User: How can an antibody grip a surface where charged side chains lie among greasy ones, so that covering either kind risks burying the other? That is the problem at this site on a Gfa-like protein from Myxococcota.

Target sequence: MIAGGCLCGAVRYELRGASTSVTYCHCSMCRRWHGHLGAYAAVDRADFVLTEQRCLKWYVSSPTVRRGFCAECGSSLFFDQADLPKIAFCVGTLDEPTNLQSKAHIFVASKGDYYAVADDGLLRFDDSP

Starting antibody Fv: VH: QVQLQESGPGLVAPSQSLSITCTVSGFSLTSHSVNWVRQPPGKGLEWLGMIYSKGYTAYNSALKSRLSISKDNSKSQVFLKMNSLHTDDTARYYCARIGNWSLAYWGQGTTLTVSS VL: DIVLTQSPASLSASVGETVTITCRASGNIQNVLAWYQQKQGKSPQLLVYYASNLEDGVPSRFSGSGSGTQYSLKINSLQPDDFGSYYCQHINQLPYTFGGGTKLEIK

The two are predicted to dock like this:
């Protein structure tokens, strides 16, 4: 259906089902992981298929969360929380066209001090919805 | 303290239905999933299924037609129901919660005997 | 479904010995492999998570290793309290599955 991957191609994936809308996460962990806010969508785990995983590596960031990245080029790719039925992916790693729509900003109370959130009409949550 | 405690009927006749309750404390069912595992006497562990915080369920494919997992968030209770019991369903039944990318927290288990 | 094959199925050893139990997965489980100890009549107790991390309170004589499809649990200098059953398990993908178990008995 929709495919994506890291900058160098050593990690590739396919989404074989419906994605959620795009959510922007402003929390401090996302900012440290991405060098700015993160843009995520998610699919049911059954619809997520790794097609190339040669350089896929996981950083376990909490007791239930791991973050997937390419060990060769450094691209941030996946957010995986064991306690959820969906896996999240960084939408910037999708091949275009994505046909996805933005819906919300989360953890806005934790945003960095160096930027403003645009008046874009999206939902805003100080923490999670 | 994360705690899980199973309670069930103990003895049930074949062809009847099972209902086992897992009562949890030290965490909220609105933020964590709960898993069910069983162990027949002298045998290994078998994952039965789980319920996610949002209410979605997943089941062991071999048992899916007979299993139902539900919960009551306000009572901190998760329910395992199994229909059409066989003597092979005799086992110790556990509820467990994920932590550290594994089943880190287990109840003490409750024994179900399926016998005439 | 991922099948986890444990070996050996049973093992006899003396206090002070070092033993290794293996777990082979039928597909890549990306290090999401746990080891449990189960004493007779008790619930399983987590020893090792994510292939190689010791759960809090587990003695350092236990260690886990491996990646991809091959994993091991090593117990150095066995103590009397270490005898019992050991299981590997993964939660990398649904359904979650356990290995068949290894019974570690005192020689």
């Amino acid at each position: 259906m929709i495919a994506g991957g890291c900058l160098c191609g050593a990690v590739r994936y396919e989404l074989r089902g419906a994605s959620t809308s795009v959510t922007y996460c402003h929390c401090s962990m996302c900012r440290r992981w991405h060098g700015h806010l993160g843009a995520y969508a998610a699919v049911d785990r059954a619809d997520f298929v790794l097609t190339e995983q040669r350089c896929l590596k996981w950083y376990v960031s909490s007791p239930t969360v791991r973050r997937g990245f390419c060990a060769e080029c450094g691209s941030s790719l996946f957010f995986d929380q064991a306690d959820l039925p969906k896996i999240a992916f960084c939408v910037g790693t999708l091949d275009e066209p994505t046909n996805l729509q933005s819906k919300a900003h989360i953890f806005v109370a934790s945003k960095g001090d160096y930027y403003a959130v645009a008046d874009d009409g999206l939902l805003r949550f100080d923490d999670s919805p | 303290q994360v705690q899980l405690q199973e309670s069930g009927p103990g003895l049930v006749a074949p062809s009847q239905s099972l209902s086992i309750t897992c009562t949890v404390s030290g965490f909220s069912l609105t933020s964590h999933s709960v898993n069910w595992v069983r162990q027949p006497p002298g045998k290994g562990l078998e994952w039965l299924g789980m319920i996610y915080s949002k209410g979605y369920t997943a089941y062991n494919s071999a048992l899916k037609s007979r299993l139902s997992i539900s919960k009551d968030n306000s009572k901190s209770q998760v329910f395992l129901k199994m229909n059409s019991l066989h003597t092979d369903d005799t086992a110790r039944y556990y509820c467990a919660r994920i932590g550290n990318w594994s089943l880190a927290y287990w109840g003490q288990g409750t024994t179900l005997t399926v016998s005439s | 479904d991922i099948v986890l094959t444990q070996s050996p199925a049973s093992l006899s050893a003396s206090v002070g010995e070092t033993v290794t139990i293996t777990c082979r997965a039928s597909g890549n489980i990306q290090n999401v492999l746990a080891w449990y100890q189960q004493k007779q009549g008790k619930s399983p107790q987590l020893l090792v998570y994510y292939a190689s991390n010791l759960e809090d309170g587990v003695p350092s004589r236990f260690s886990g290793s491996g990646s991809g499809t091959q994993y091991s649990l090593k117990i150095n200098s066995l103590q009397p309290d270490d005898f019992g059953s050991y299981y590997c398990q993964h939660i990398n993908q649904l359904p979650y599955t356990f290995g068949g178990g290894t019974k570690l008995e005192i020689k």

Expert: It needs polar partners for the charges and close nonpolar packing around them. All structures and binding effects here are model predictions, with no experiment behind them. HC and LC mark the antibody's heavy and light chains, each numbered sequentially, and residues without either label belong to the target.

User: HC Y52, in CDR-H2, lies against the target loop D83, L84 and P85. What does HC Y52→F do?

Expert: Predicted binding improves, and this becomes the working design. Phenylalanine keeps those contacts, while HC S53 gains hydrogen bonds to the D83 backbone and HC K54 meets L84. Dropping the hydroxyl may let the loops settle closer.

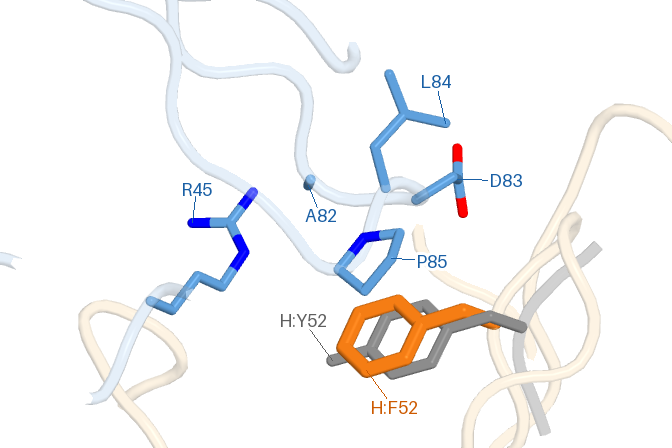
HC Y52→F beside R45 and A82 to P85, with the old side chain gray, the new one orange and target residues blue. Dashes in these pictures mark polar contacts in a single prediction; only those that persist from model to model count as bonds in the text.

User: Nearby, HC Y56 rests on P85. What about HC Y56→L?

Expert: Predicted binding is reduced. Leucine still reaches P85, but the new HC S53 and HC K54 contacts disappear. Its branched shape may unsettle CDR-H2.

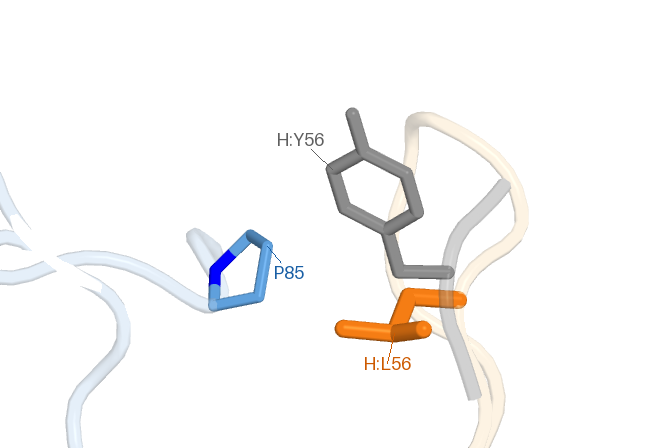
HC Y56→L next to P85.

User: LC Q30, in CDR-L1, hydrogen-bonds to Q53 and W58, and LC L94, in CDR-L3, grazes R45. Suppose LC Q30→D comes with LC L94→N?

Expert: The pair sharply reduces predicted binding, and the model cannot place the antibody reliably. A short, charged aspartate may sit poorly against W58, but either substitution could be responsible.

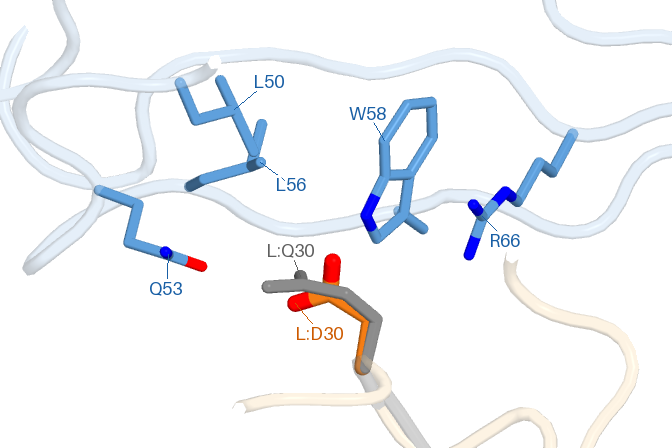
LC Q30→D with L50, Q53, L56, W58 and R66.

User: LC Y50, in CDR-L2, leans on V60. How does LC Y50→N fare?

Expert: Predicted binding falls steeply, leaving no dependable pose. A small amide probably cannot replace the ring's broad contact with this nonpolar strand residue.

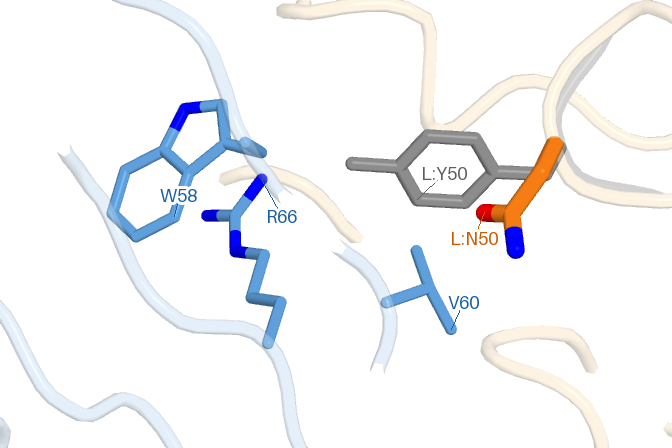
LC Y50→N near W58, V60 and R66.

User: HC S33, in CDR-H1, hydrogen-bonds to D83, and HC S53 bonds to that residue's backbone. What follows from HC S33→D with HC S53→G?

Expert: A large reduction in predicted binding, with the pose left uncertain. Aspartate could repel D83, and glycine removes a hydroxyl and may loosen the loop. The two effects cannot be separated.

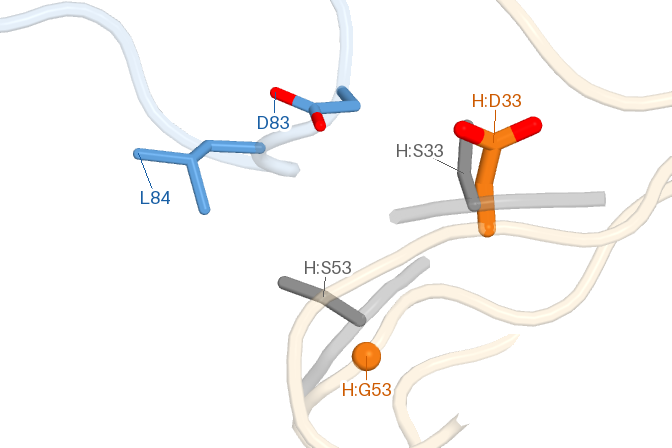
HC S33→D and HC S53→G beside D83 and L84.

User: HC G99, in CDR-H3, only brushes P63, as LC N28 does Q53. What about HC G99→L with LC N28→H?

Expert: Predicted binding is greatly reduced. Histidine settles against Q53 and leucine still only skims P63, but HC I98 leaves A82 and HC W101 loses its backbone bond to P63. CDR-H3 may need glycine's flexibility, though neither substitution appears alone.

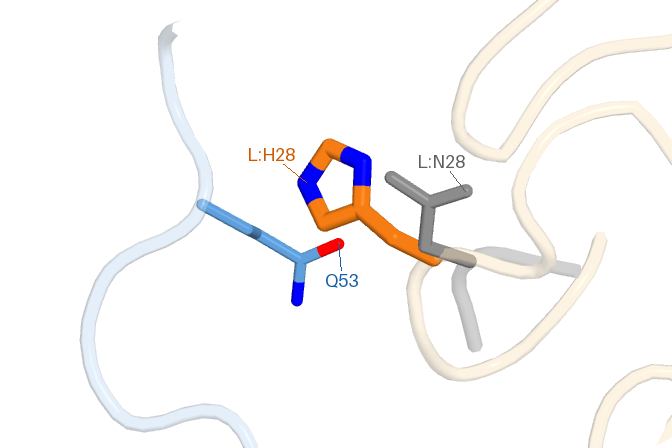
LC N28→H next to Q53.

User: LC Q30 lies against W58 as well as bonding to it and Q53. What does LC Q30→I do alone?

Expert: It strongly reduces predicted binding, and no trustworthy pose emerges. Isoleucine cannot make the amide's hydrogen bonds and may fit awkwardly, but without a structure the cause stays open.

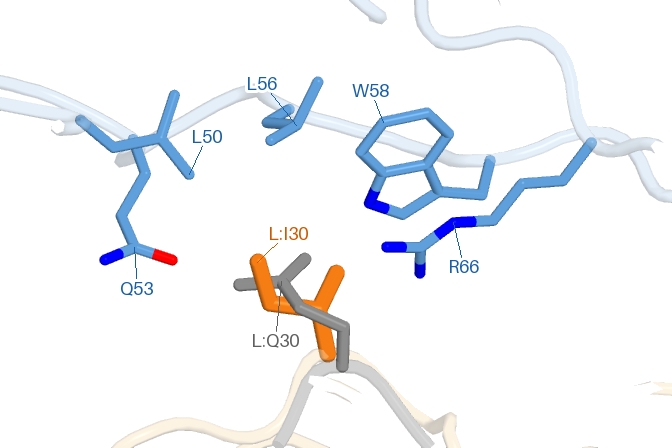
LC Q30→I among L50, Q53, L56, W58 and R66.

User: HC F52 covers D83, L84 and P85. And HC F52→M?

Expert: Predicted binding drops heavily, and the antibody's placement becomes doubtful. Methionine is also nonpolar, which suggests that the flat, rigid ring matters here.

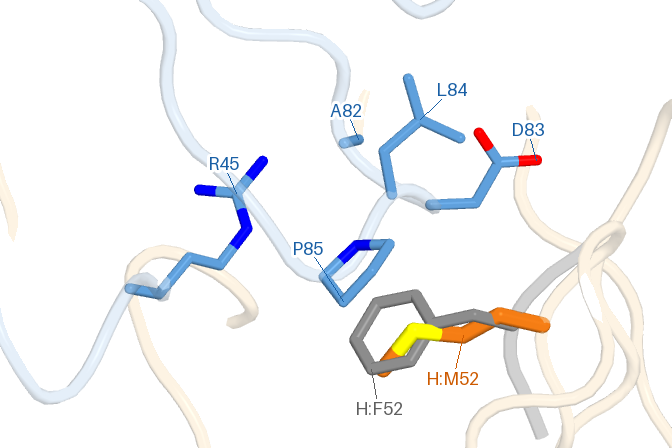
HC F52→M with R45 and A82 to P85.

User: Back at HC Y56, on P85, what happens with HC Y56→E?

Expert: Predicted binding is improved, and the working design takes the glutamate. It still lies against P85 and gains no new partner, so contacts do not explain the result. Given leucine's showing, this position may prefer a side chain with a polar tip.

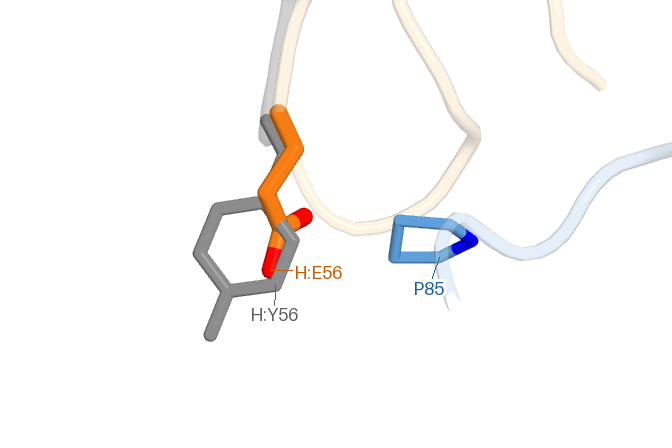
HC Y56→E next to P85.

User: HC S33 both touches and hydrogen-bonds to D83. How about HC S33→Y?

Expert: Predicted binding is much reduced, with no clear docking arrangement. Tyrosine keeps a hydroxyl but carries it on a long, bulky ring that probably crowds D83.

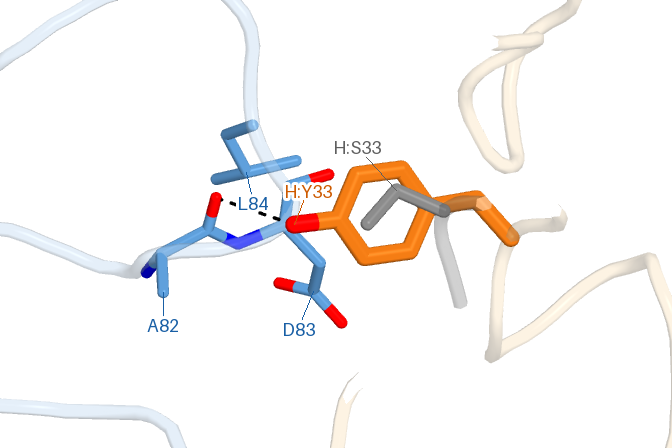
HC S33→Y beside A82, D83 and L84.

User: LC V32 just reaches R66, and LC Q93, in CDR-L3, has no lasting target contact. What about LC V32→A with LC Q93→F?

Expert: Together they improve predicted binding, and both join the working design. Phenylalanine packs against F48 and L50, while alanine remains at the fringe of R66. LC Q30 adds contact with L56, and LC Y50 with W58. Covering the nonpolar strand patch is a plausible reason, although the smaller alanine may also make room.

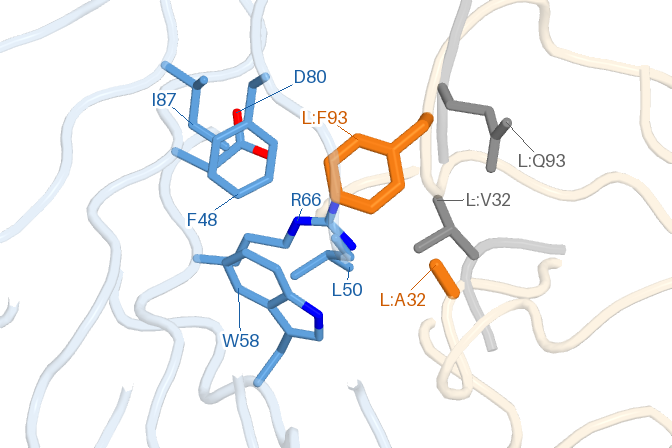
LC Q93→F and LC V32→A with F48, L50, W58, R66, D80 and I87.

User: HC I98, in CDR-H3, sits against A82. What does HC I98→A give?

Expert: A steep reduction in predicted binding. Alanine touches D83 instead, HC H32 and HC S33 stop packing there, and HC S53 loses its backbone-to-backbone bond, despite added contacts at P63 and R66. Isoleucine's bulk probably keeps the target loop in position.

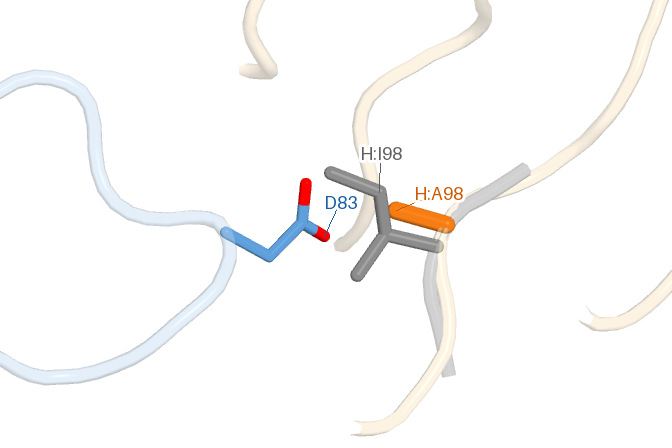
HC I98→A near D83, with the old binder laid onto the new pose.

User: HC S53 bonds to the D83 backbone, and LC L94 lightly touches R45. What of HC S53→N with LC L94→A?

Expert: Predicted binding is reduced. Asparagine merely skirts D83 to P85 without the serine's bonds, and alanine has no consistent contact. LC F93 gains I87, but HC F52 parts from R45 and HC K54 from L84. The lost bonds are a likely cause, though alanine may contribute.

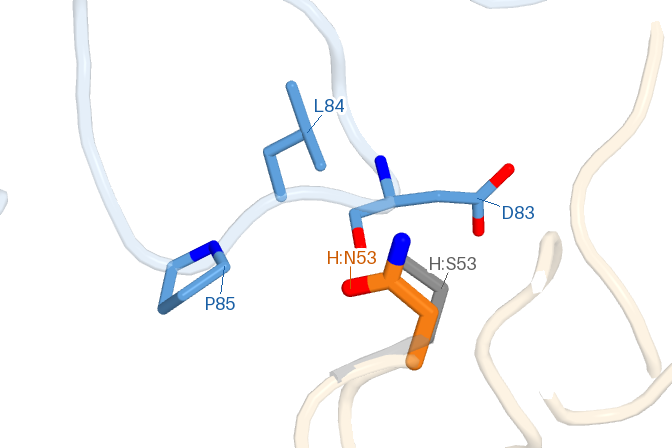
HC S53→N beside D83, L84 and P85.

User: HC F52 now spans R45 and D83 to P85, beside HC S53 and its bonds to D83. What about HC F52→I with HC S53→R?

Expert: This design has far lower predicted binding. Isoleucine retains only L84 and P85, arginine hardly reaches Q81 and L84, and HC S33 loses its backbone bond to D83. New contacts elsewhere, including an LC Y96 bond to the A82 backbone, do not compensate. Either substitution could disrupt the fit around D83.

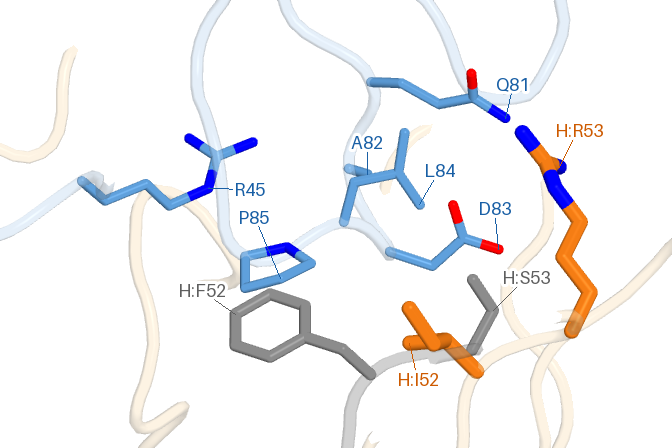
HC F52→I and HC S53→R with R45 and Q81 to P85.

User: HC A104, in CDR-H3, makes no regular contact with the target. And HC A104→G?

Expert: Predicted binding is essentially unchanged, so alanine stays. Glycine makes no steady contact either, and the methyl group seems to matter little.

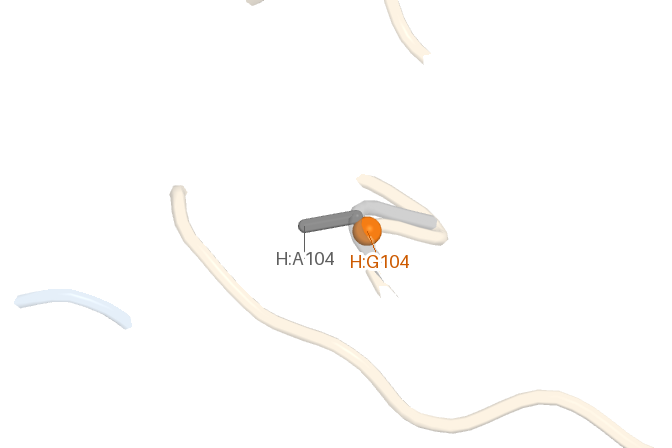
HC A104→G, with no target residue close enough to draw.

User: LC Q30 now packs against L56 and W58 while bonding to Q53 and W58. What does LC Q30→V do?

Expert: It leaves predicted binding about the same, and glutamine is kept. Valine touches only W58, so the hydrogen bonds appear dispensable in this design. Why isoleucine fared so differently is unclear. It is larger, but it was also placed in an earlier working design.

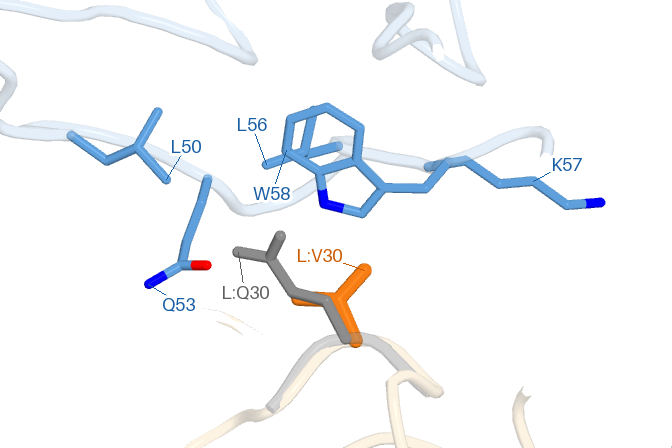
LC Q30→V among L50, Q53, L56, K57 and W58.

User: Which design is best overall?

Expert: The one combining HC Y52→F, HC Y56→E, LC V32→A and LC Q93→F. Its predicted binding is much improved over the start, and its interface is modelled with confidence.

Final sequence: VH: QVQLQESGPGLVAPSQSLSITCTVSGFSLTSHSVNWVRQPPGKGLEWLGMIFSKGETAYNSALKSRLSISKDNSKSQVFLKMNSLHTDDTARYYCARIGNWSLAYWGQGTTLTVSS VL: DIVLTQSPASLSASVGETVTITCRASGNIQNALAWYQQKQGKSPQLLVYYASNLEDGVPSRFSGSGSGTQYSLKINSLQPDDFGSYYCQHINFLPYTFGGGTKLEIK

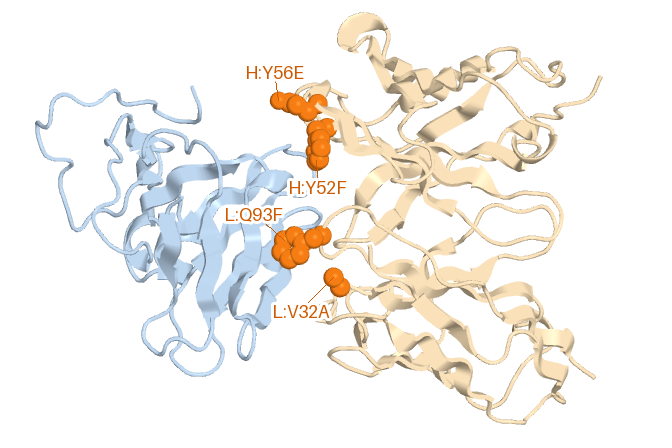
The final complex, with the target pale blue, the binder pale orange and side chains that differ from the start as orange spheres.

User: So what does this target want from a binder?

Expert: The predictions favor a close fit around the loop from A82 to P85. That means small serines at HC 33 and HC 53 bonding to D83, a phenyl ring at HC 52, a bulky nonpolar side chain at HC 98 against A82, and glutamate over tyrosine or leucine at HC 56. HC N100 and HC W101 bond to the P63 backbone, the tryptophan also covers T64 to R66, and LC N92 bonds to R66, though none of these three was varied.

On the strands, the predictions favor tyrosine at LC 50 over W58 and V60, and phenylalanine at LC 93 over F48 and L50, paired with alanine at LC 32. LC 30 accepts glutamine or, in that setting, valine. They argue against bulk at HC 33, shrinking HC 98, and losing the ring at HC 52 or LC 50. Less certainly, since those substitutions came in pairs, they also discourage an acid facing D83 and replacing HC S53 or HC G99.